The target is the RusA family crossover junction endodeoxyribonuclease from Carnobacterium divergens.

Target sequence: MRQFTIPLEPKPQSRPRFNGITKRAYEVPAMTEYKQRVGYFVKAHFKREPLENIIGIEMAFYRSAPKTLLNAKKTRLQIEEESLRVNTKPDLDNYAKAILDALNGIVFKDDNQVAYLKLEKRYSLNPRIELKILSEHEI

Starting minibinder sequence: MDQLEGVMEFAREEFGRMAAREGGGAEEVRRLYRQFLREVRRERDHQRRIDLFFSYAKRAEAVLAAQ

This is the structural model for those sequences.
Amino acid sequence: MRQFTIPLEPKPQSRPRFNGITKRAYEVPAMTEYKQRVGYFVKAHFKREPLENIIGIEMAFYRSAPKTLLNAKKTRLQIEEESLRVNTKPDLDNYAKAILDALNGIVFKDDNQVAYLKLEKRYSLNPRIELKILSEHEI
Amino acid sequence: MDQLEGVMEFAREEFGRMAAREGGGAEEVRRLYRQFLREVRRERDHQRRIDLFFSYAKRAEAVLAAQ
């Protein structure tokens, strides 16, 4: 098992935009930059060739909390403990899609290698993404 | 342990790697790193600290590419 911390505010995969003239979809630049930053952190810790076998991935998304939750004593304590789960947009699968795209070509050669996903999202005072890469015998 | 120490340790390793590349520019990369350290210590917001790191890392890569 390998574990990485990506110290970035989680961002959901954005919808591609469409160029009506060229008839081609394209990605919003801010999303491209986010994925490049994710890749930079992963490359710095994952210093090997992409895996080619079956793998599992666990992703824990820690997002910043709105002020209303931080101003309430009970929810503030839960956020400090990282025990308060997120029950609003962005959707968990959109968070995961952006990360999977960023890991392609770095951790694995093809996302069809991913046979197990565990996803969760929580509020935190320390926004970040925690990744665990699991071998076949660990899933 | 804390977020500031974490970003400074990561930056130390990354700027060290860049300064060790053959082809020149190491002095300018080290200067950029020292400037980054002065600024990041004054920044209280961790996401802004990450933005600072990437801003300086981009400048350092440009120095190396110009060699």
């Amino acid at each position: 098992m390998r574990q990485f911390t990506i110290p970035l505010e989680p961002k959901p995969q954005s919808r591609p935009r469409f160029n009506g003239i060229t008839k081609r979809a394209y990605e919003v630049p801010a999303m491209t930059e986010y994925k490049q930053r994710v890749g930079y952190f992963v490359k710095a810790h994952f210093k090997r060739e992409p895996l080619e076998n079956i793998i599992g991935i666990e992703m824990a998304f820690y997002r910043s909390a709105p002020k209303t939750l931080l101003n309430a004593k009970k929810t503030r304590l839960q956020i400090e403990e990282e025990s308060l789960r997120v029950n609003t947009k962005p959707d968990l699968d959109n968070y995961a899609k952006a990360i999977l795209d960023a890991l392609n070509g770095i951790v694995f050669k093809d996302d069809n290698q991913v046979a197990y996903l565990k996803l969760e999202k929580r509020y935190s005072l320390n926004p970040r993404i925690e990744l665990k890469i699991l071998s076949e015998h660990e899933i | 342990m804390d977020q500031l120490e974490g970003v400074m340790e990561f930056a130390r390793e990354e700027f060290g790697r860049m300064a060790a590349r053959e082809g020149g520019g190491a002095e300018e990369v080290r200067r950029l790193y020292r400037q980054f350290l002065r600024e990041v210590r004054r920044e209280r917001d961790h996401q802004r600290r990450i933005d600072l790191f990437f801003s300086y890392a981009k400048r350092a890569e440009a120095v190396l590419a110009a060699q």

Every structure and every effect on binding described here is a computational prediction, not a measurement.

## Trial 1: F54H

F54, on the binder's third helix, rests against target R37, Y40 and F41. With the starting design as the current lead, the predicted binding outcome for F54H is a large loss. The variant cannot be placed reliably on the target. Histidine is probably too small and polar to replace phenylalanine against these aromatic rings.

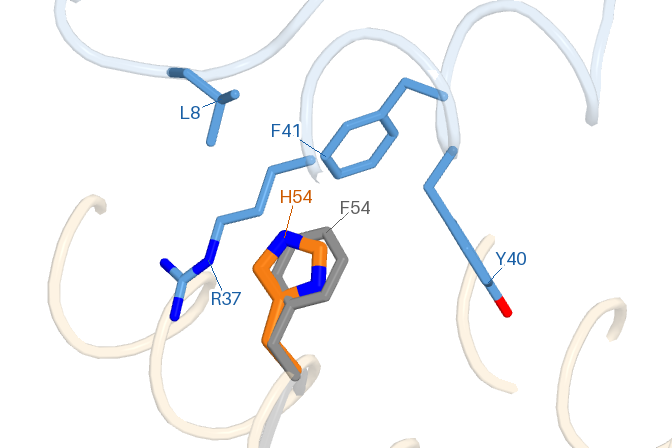
F54H overlaid on the earlier pose, with the old side chain gray, the new one orange, and target L8, R37, Y40 and F41 blue. Only one of the repeated predictions is pictured each time, with dashes for its possible hydrogen bonds; the discussion ignores those that don't recur across predictions.

## Trial 2: F10D

F10, on the binder's first helix, touches target Y40, F41, A44 and H45. The expected effect of F10D is much weaker binding. No convincing pose emerges, plausibly because aspartate removes a broad nonpolar surface and brings a charge that is costly to bury.

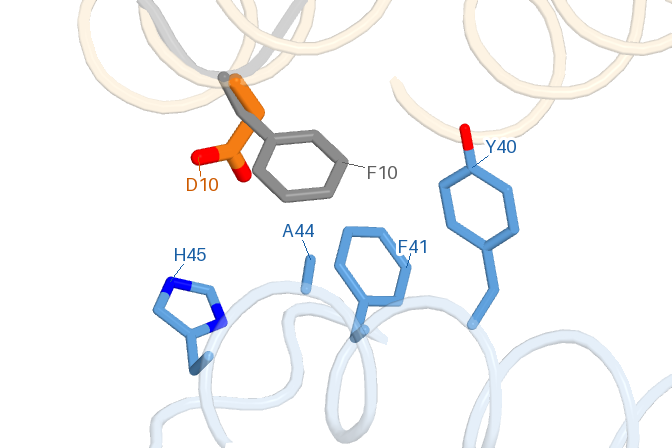
F10D overlaid on the earlier pose, beside target Y40, F41, A44 and H45.

## Trial 3: F53M and F54E

Binder F53 lies against target Y40, which binder F54 also contacts along with target R37 and F41. Per the model, F53M with F54E probably impairs recognition of the target severely. The pose becomes uncertain. A charge at the aromatic patch is a likely cause, though the two edits cannot be separated.

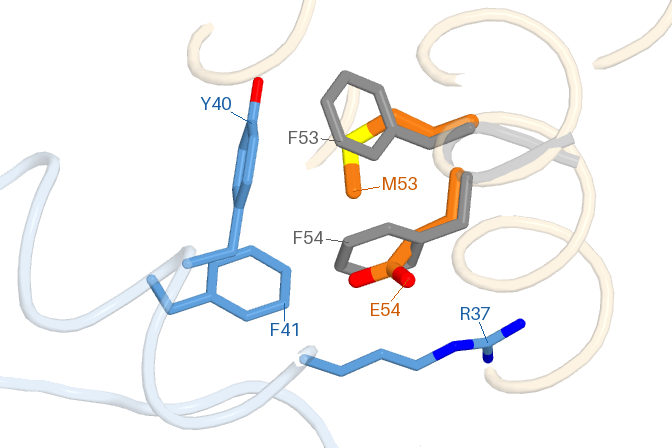
F53M and F54E overlaid on the earlier pose, near target R37, Y40 and F41.

## Trial 4: Q47W

Q47, on the binder's third helix, touches target loop residue E9 and hydrogen bonds to its backbone. Against the current lead, the computed outcome for Q47W is a large loss. The model finds no dependable arrangement, suggesting that the bulky ring fits poorly beside this loop.

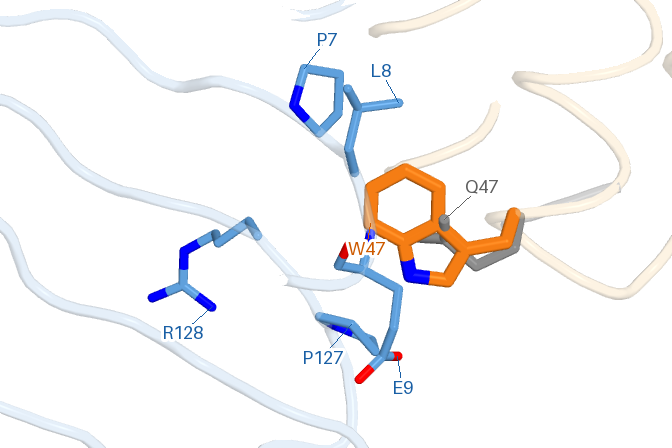
Q47W overlaid on the earlier pose, near target P7, L8, E9, P127 and R128.

## Trial 5: Q47L

Q47L replaces the same glutamine, the partner of target E9, with leucine. The predicted effect is that binding gets weaker. Placement is again uncertain. Leucine is much smaller than tryptophan, so polarity may matter here as well as size.

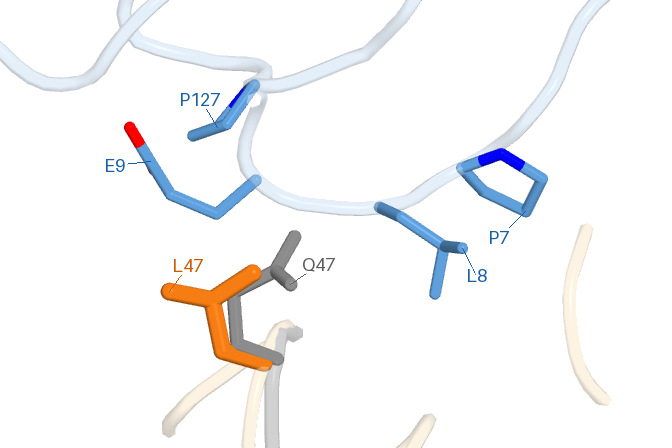
Q47L with target P7, L8, E9 and P127.

## Trial 6: Q3M and Q47N

Q3, on the binder's first helix, touches and hydrogen bonds to target N126, while binder Q47 meets target E9. Per the model, Q3M with Q47N probably enhances recognition, and this variant becomes the current lead.

Binder M3 settles against target N126 and P127, and binder N47 only grazes target E9. Nearby, binder H46 gains a hydrogen bond to the backbone of target P7. Either the nonpolar packing or the new bond could help, and neither edit can take the credit alone.

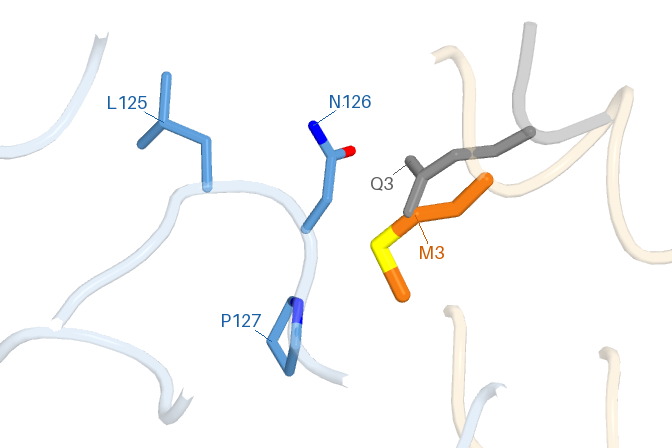
Q3M with target L125, N126 and P127.

## Trial 7: G6E

G6, on the binder's first helix, has no consistent contact with the target. Compared with the current lead, the modelled outcome for G6E is a gain, and the edit is carried forward.

Binder E6 reaches target T5, and binder M3 picks up target P7 and R128. Binder R17 also no longer sits near the similarly positive target K47. The added packing and reduced repulsion may both contribute, and replacing flexible glycine may steady the helix.

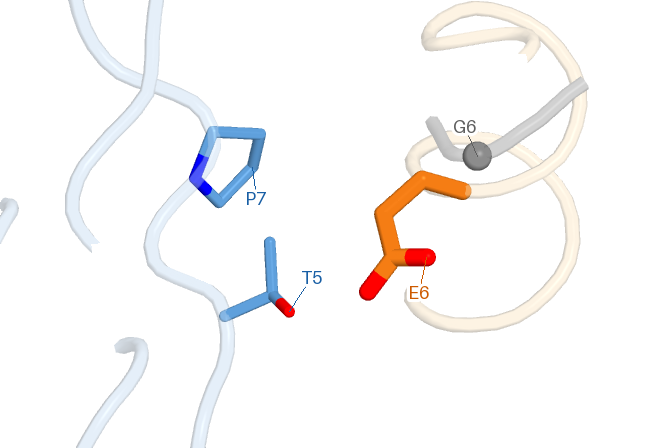
G6E with target T5 and P7.

## Trial 8: F54I

F54I puts a branched, nonpolar side chain in place of the ring that meets target R37, Y40 and F41. Binding is expected to get much weaker.

Binder I54 keeps target R37 and Y40 but misses F41. Among other shifts, binder M3 trades target P7, N126 and R128 for P127, and binder R17 is again near target K47. Together with F54H, this suggests that the site needs both the reach and the nonpolar face of phenylalanine.

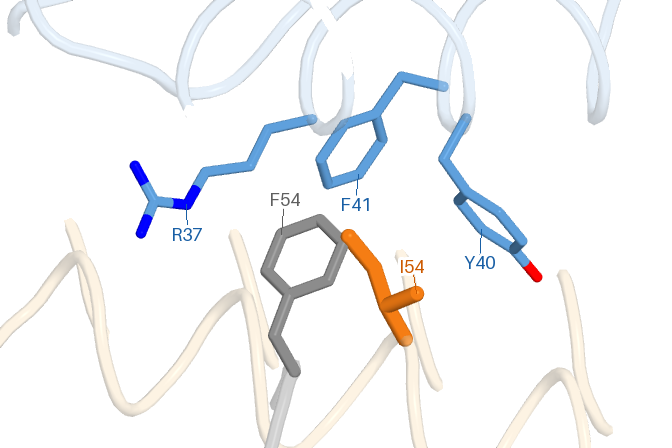
F54I with target R37, Y40 and F41.

## Trial 9: H46Q

H46, on the binder's third helix, hydrogen bonds to the backbone of target P7. Per the model, H46Q probably impairs recognition. The glutamine makes only glancing contact with that proline. Although an amide can donate a hydrogen bond, histidine's rigid ring may position its donor better.

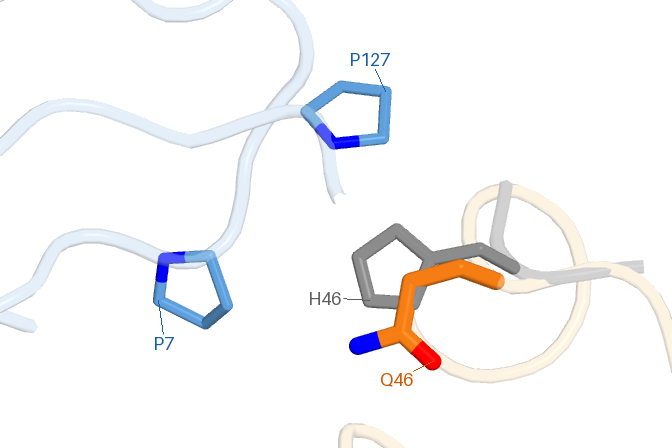
H46Q with target P7 and P127.

## Trial 10: M1Q

M1, in the loop at the binder's N terminus, hydrogen bonds through its backbone to target N126. The predicted outcome for M1Q, relative to the current lead, is a loss. Binder Q1 hardly engages target N126. Since the bond came from the backbone, the effect is presumably indirect, with a nonpolar side chain helping to seat the terminus.

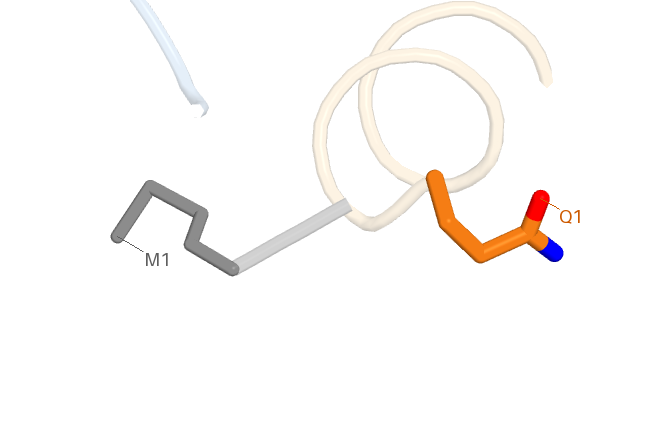
M1Q with the old binder overlaid on the new pose and no target residue near enough to draw.

## Trial 11: D51K

D51, on the binder's third helix, forms a salt bridge with target R37. The computed effect of D51K is far weaker binding. The lysine scarcely contacts that arginine. Reversing the charge turns attraction into repulsion, which likely accounts for the result.

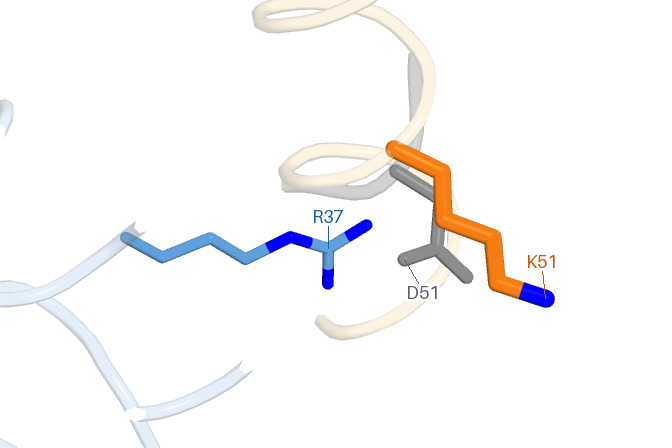
D51K with target R37.

## Trial 12: M1I

M1I returns to the binder residue whose backbone bonds to target N126. Per the model, it probably leaves recognition intact, and the current lead keeps its methionine. Isoleucine lacks the hydrogen bond but leans on target N126 and R128. Nonpolar packing may compensate in a way that glutamine cannot.

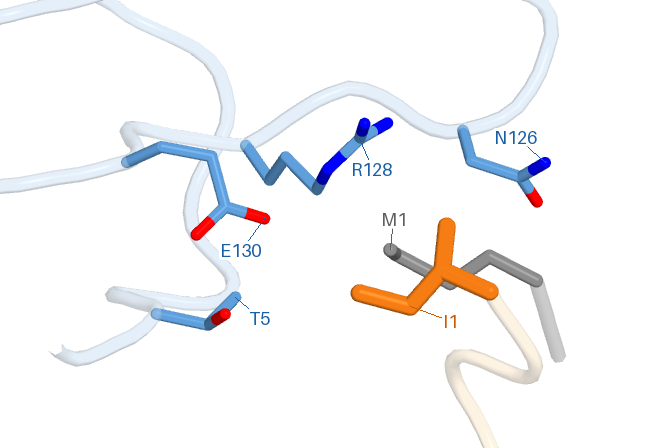
M1I with target T5, N126, R128 and E130.

## Trial 13: D51Y and F53Y

Binder D51 pairs with target R37, and binder F53 contacts target Y40. Set against the current lead, D51Y with F53Y gives a large predicted loss. No reliable pose is found. Removing the salt bridge is a plausible cause, consistent with D51K, but the added hydroxyl at binder position 53 may also matter.

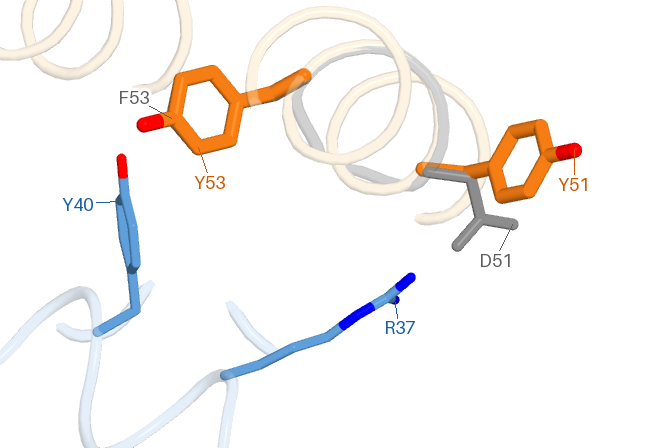
D51Y and F53Y overlaid on the earlier pose, near target R37 and Y40.

## Trial 14: H46D and F53K

H46D and F53K place charges where the binder bonds to the backbone of target P7 and rests on target Y40. Binding is expected to become much weaker. The model cannot settle on a placement. Either edit could be responsible, since a carboxylate cannot donate the hydrogen bond and lysine offers no aromatic face.

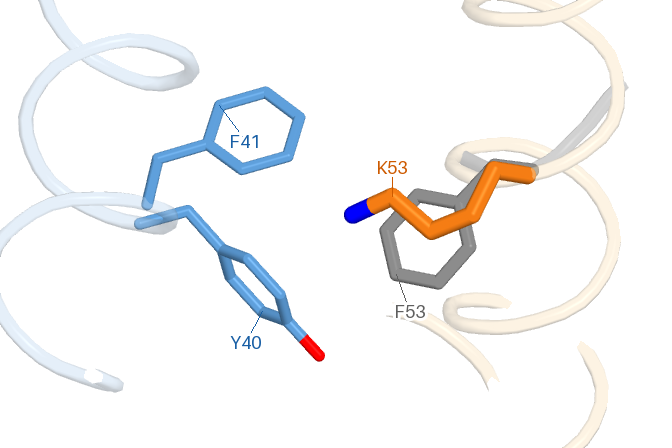
F53K overlaid on the earlier pose, near target Y40 and F41.

## Trial 15: F53W

F53W enlarges the binder ring that touches target Y40. Per the model, it probably impairs recognition greatly. Tryptophan still meets that tyrosine, but binder E14 loses both its hydrogen bond and its packing there, and binder R17 comes near target K47. The larger ring seems to keep its own contact at a neighbor's expense.

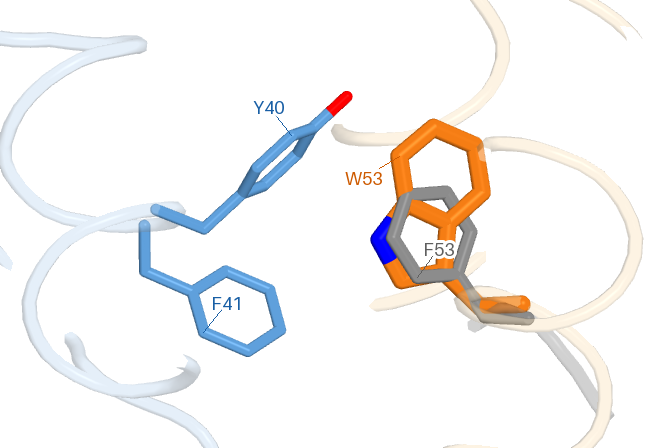
F53W with target Y40 and F41.

## Trial 16: F10Y

In the current lead, binder F10 sits against target Y40, F41 and A44. The modelled binding outcome for F10Y is a loss.

The tyrosine hydrogen bonds to target H45 and the T5 backbone, and touches target P7, F41, A44 and H45, but no longer Y40. Binder M1 and H46 add packing against target T5 and P7, respectively. These additions apparently do not repay leaving target Y40 or stripping water from the new hydroxyl.

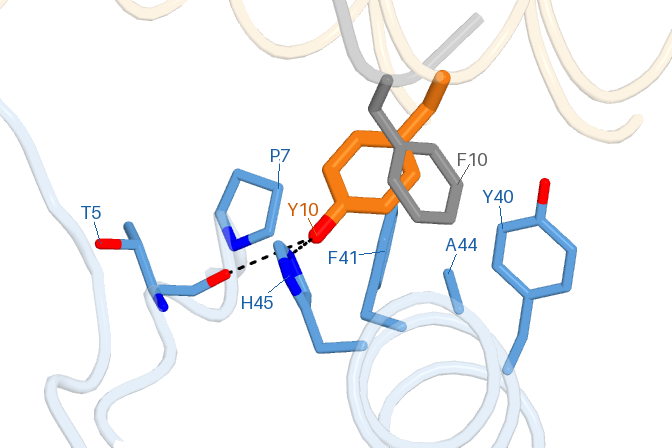
F10Y with target T5, P7, Y40, F41, A44 and H45.

## Trial 17: V7M

V7, on the binder's first helix, makes no lasting contact with the target. The predicted effect of V7M is stronger binding, and the edit joins the current lead.

The methionine makes no lasting contact either. Binder M1 gains packing against target N126, while binder M3 loses target R128. These contacts do not clearly explain the gain.

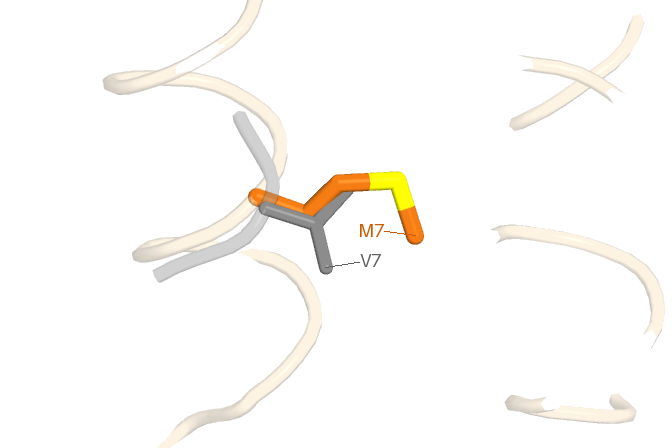
V7M, with no target residue near enough to draw.

## What this target wants

The best design carries Q3M, G6E, V7M and Q47N. It is predicted to bind far better than the starting design, with a confidently modelled interface.

Final sequence: MDMLEEMMEFAREEFGRMAAREGGGAEEVRRLYRQFLREVRRERDHNRRIDLFFSYAKRAEAVLAAQ

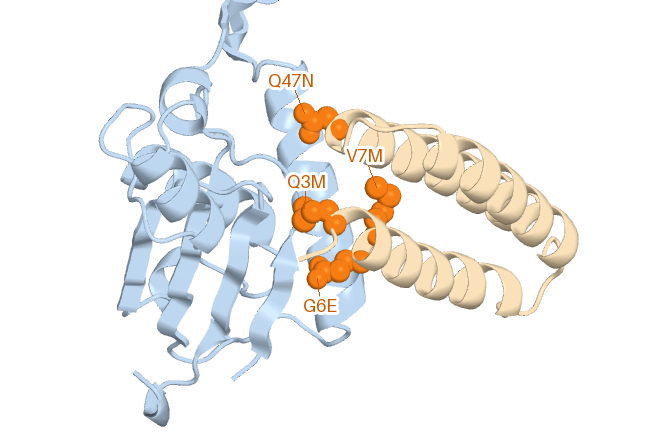
The final complex, with the target pale blue, the binder pale orange, and the side chains changed by Q3M, G6E, V7M and Q47N as orange spheres.

Against the target helix bearing Y40 and F41, the predictions favor phenylalanine at binder positions 10, 53 and 54. Acidic side chains complete this patch: binder D51 pairs with target R37, and binder E14 hydrogen bonds to target Y40.

Along the target's loops, the favored design uses binder H46 to bond to the backbone of target P7, and binder I50 to cover target P7 and L8. Nonpolar side chains at binder positions 1 and 3 pack around target N126. The predictions also favor binder E6 and M7, although neither has a steady target contact in the final complex. Binder M3 and the small, polar N47 are supported only as a pair, and binder E14 and I50 are never varied.

The predictions argue against putting charge into the aromatic cluster, reversing the charge of binder D51, replacing binder H46, or placing a large nonpolar residue at binder position 47. Even the conservative-looking F10Y, F53W and F54I are disfavored, so the fit around target Y40 and F41 appears to matter more than simply adding contacts.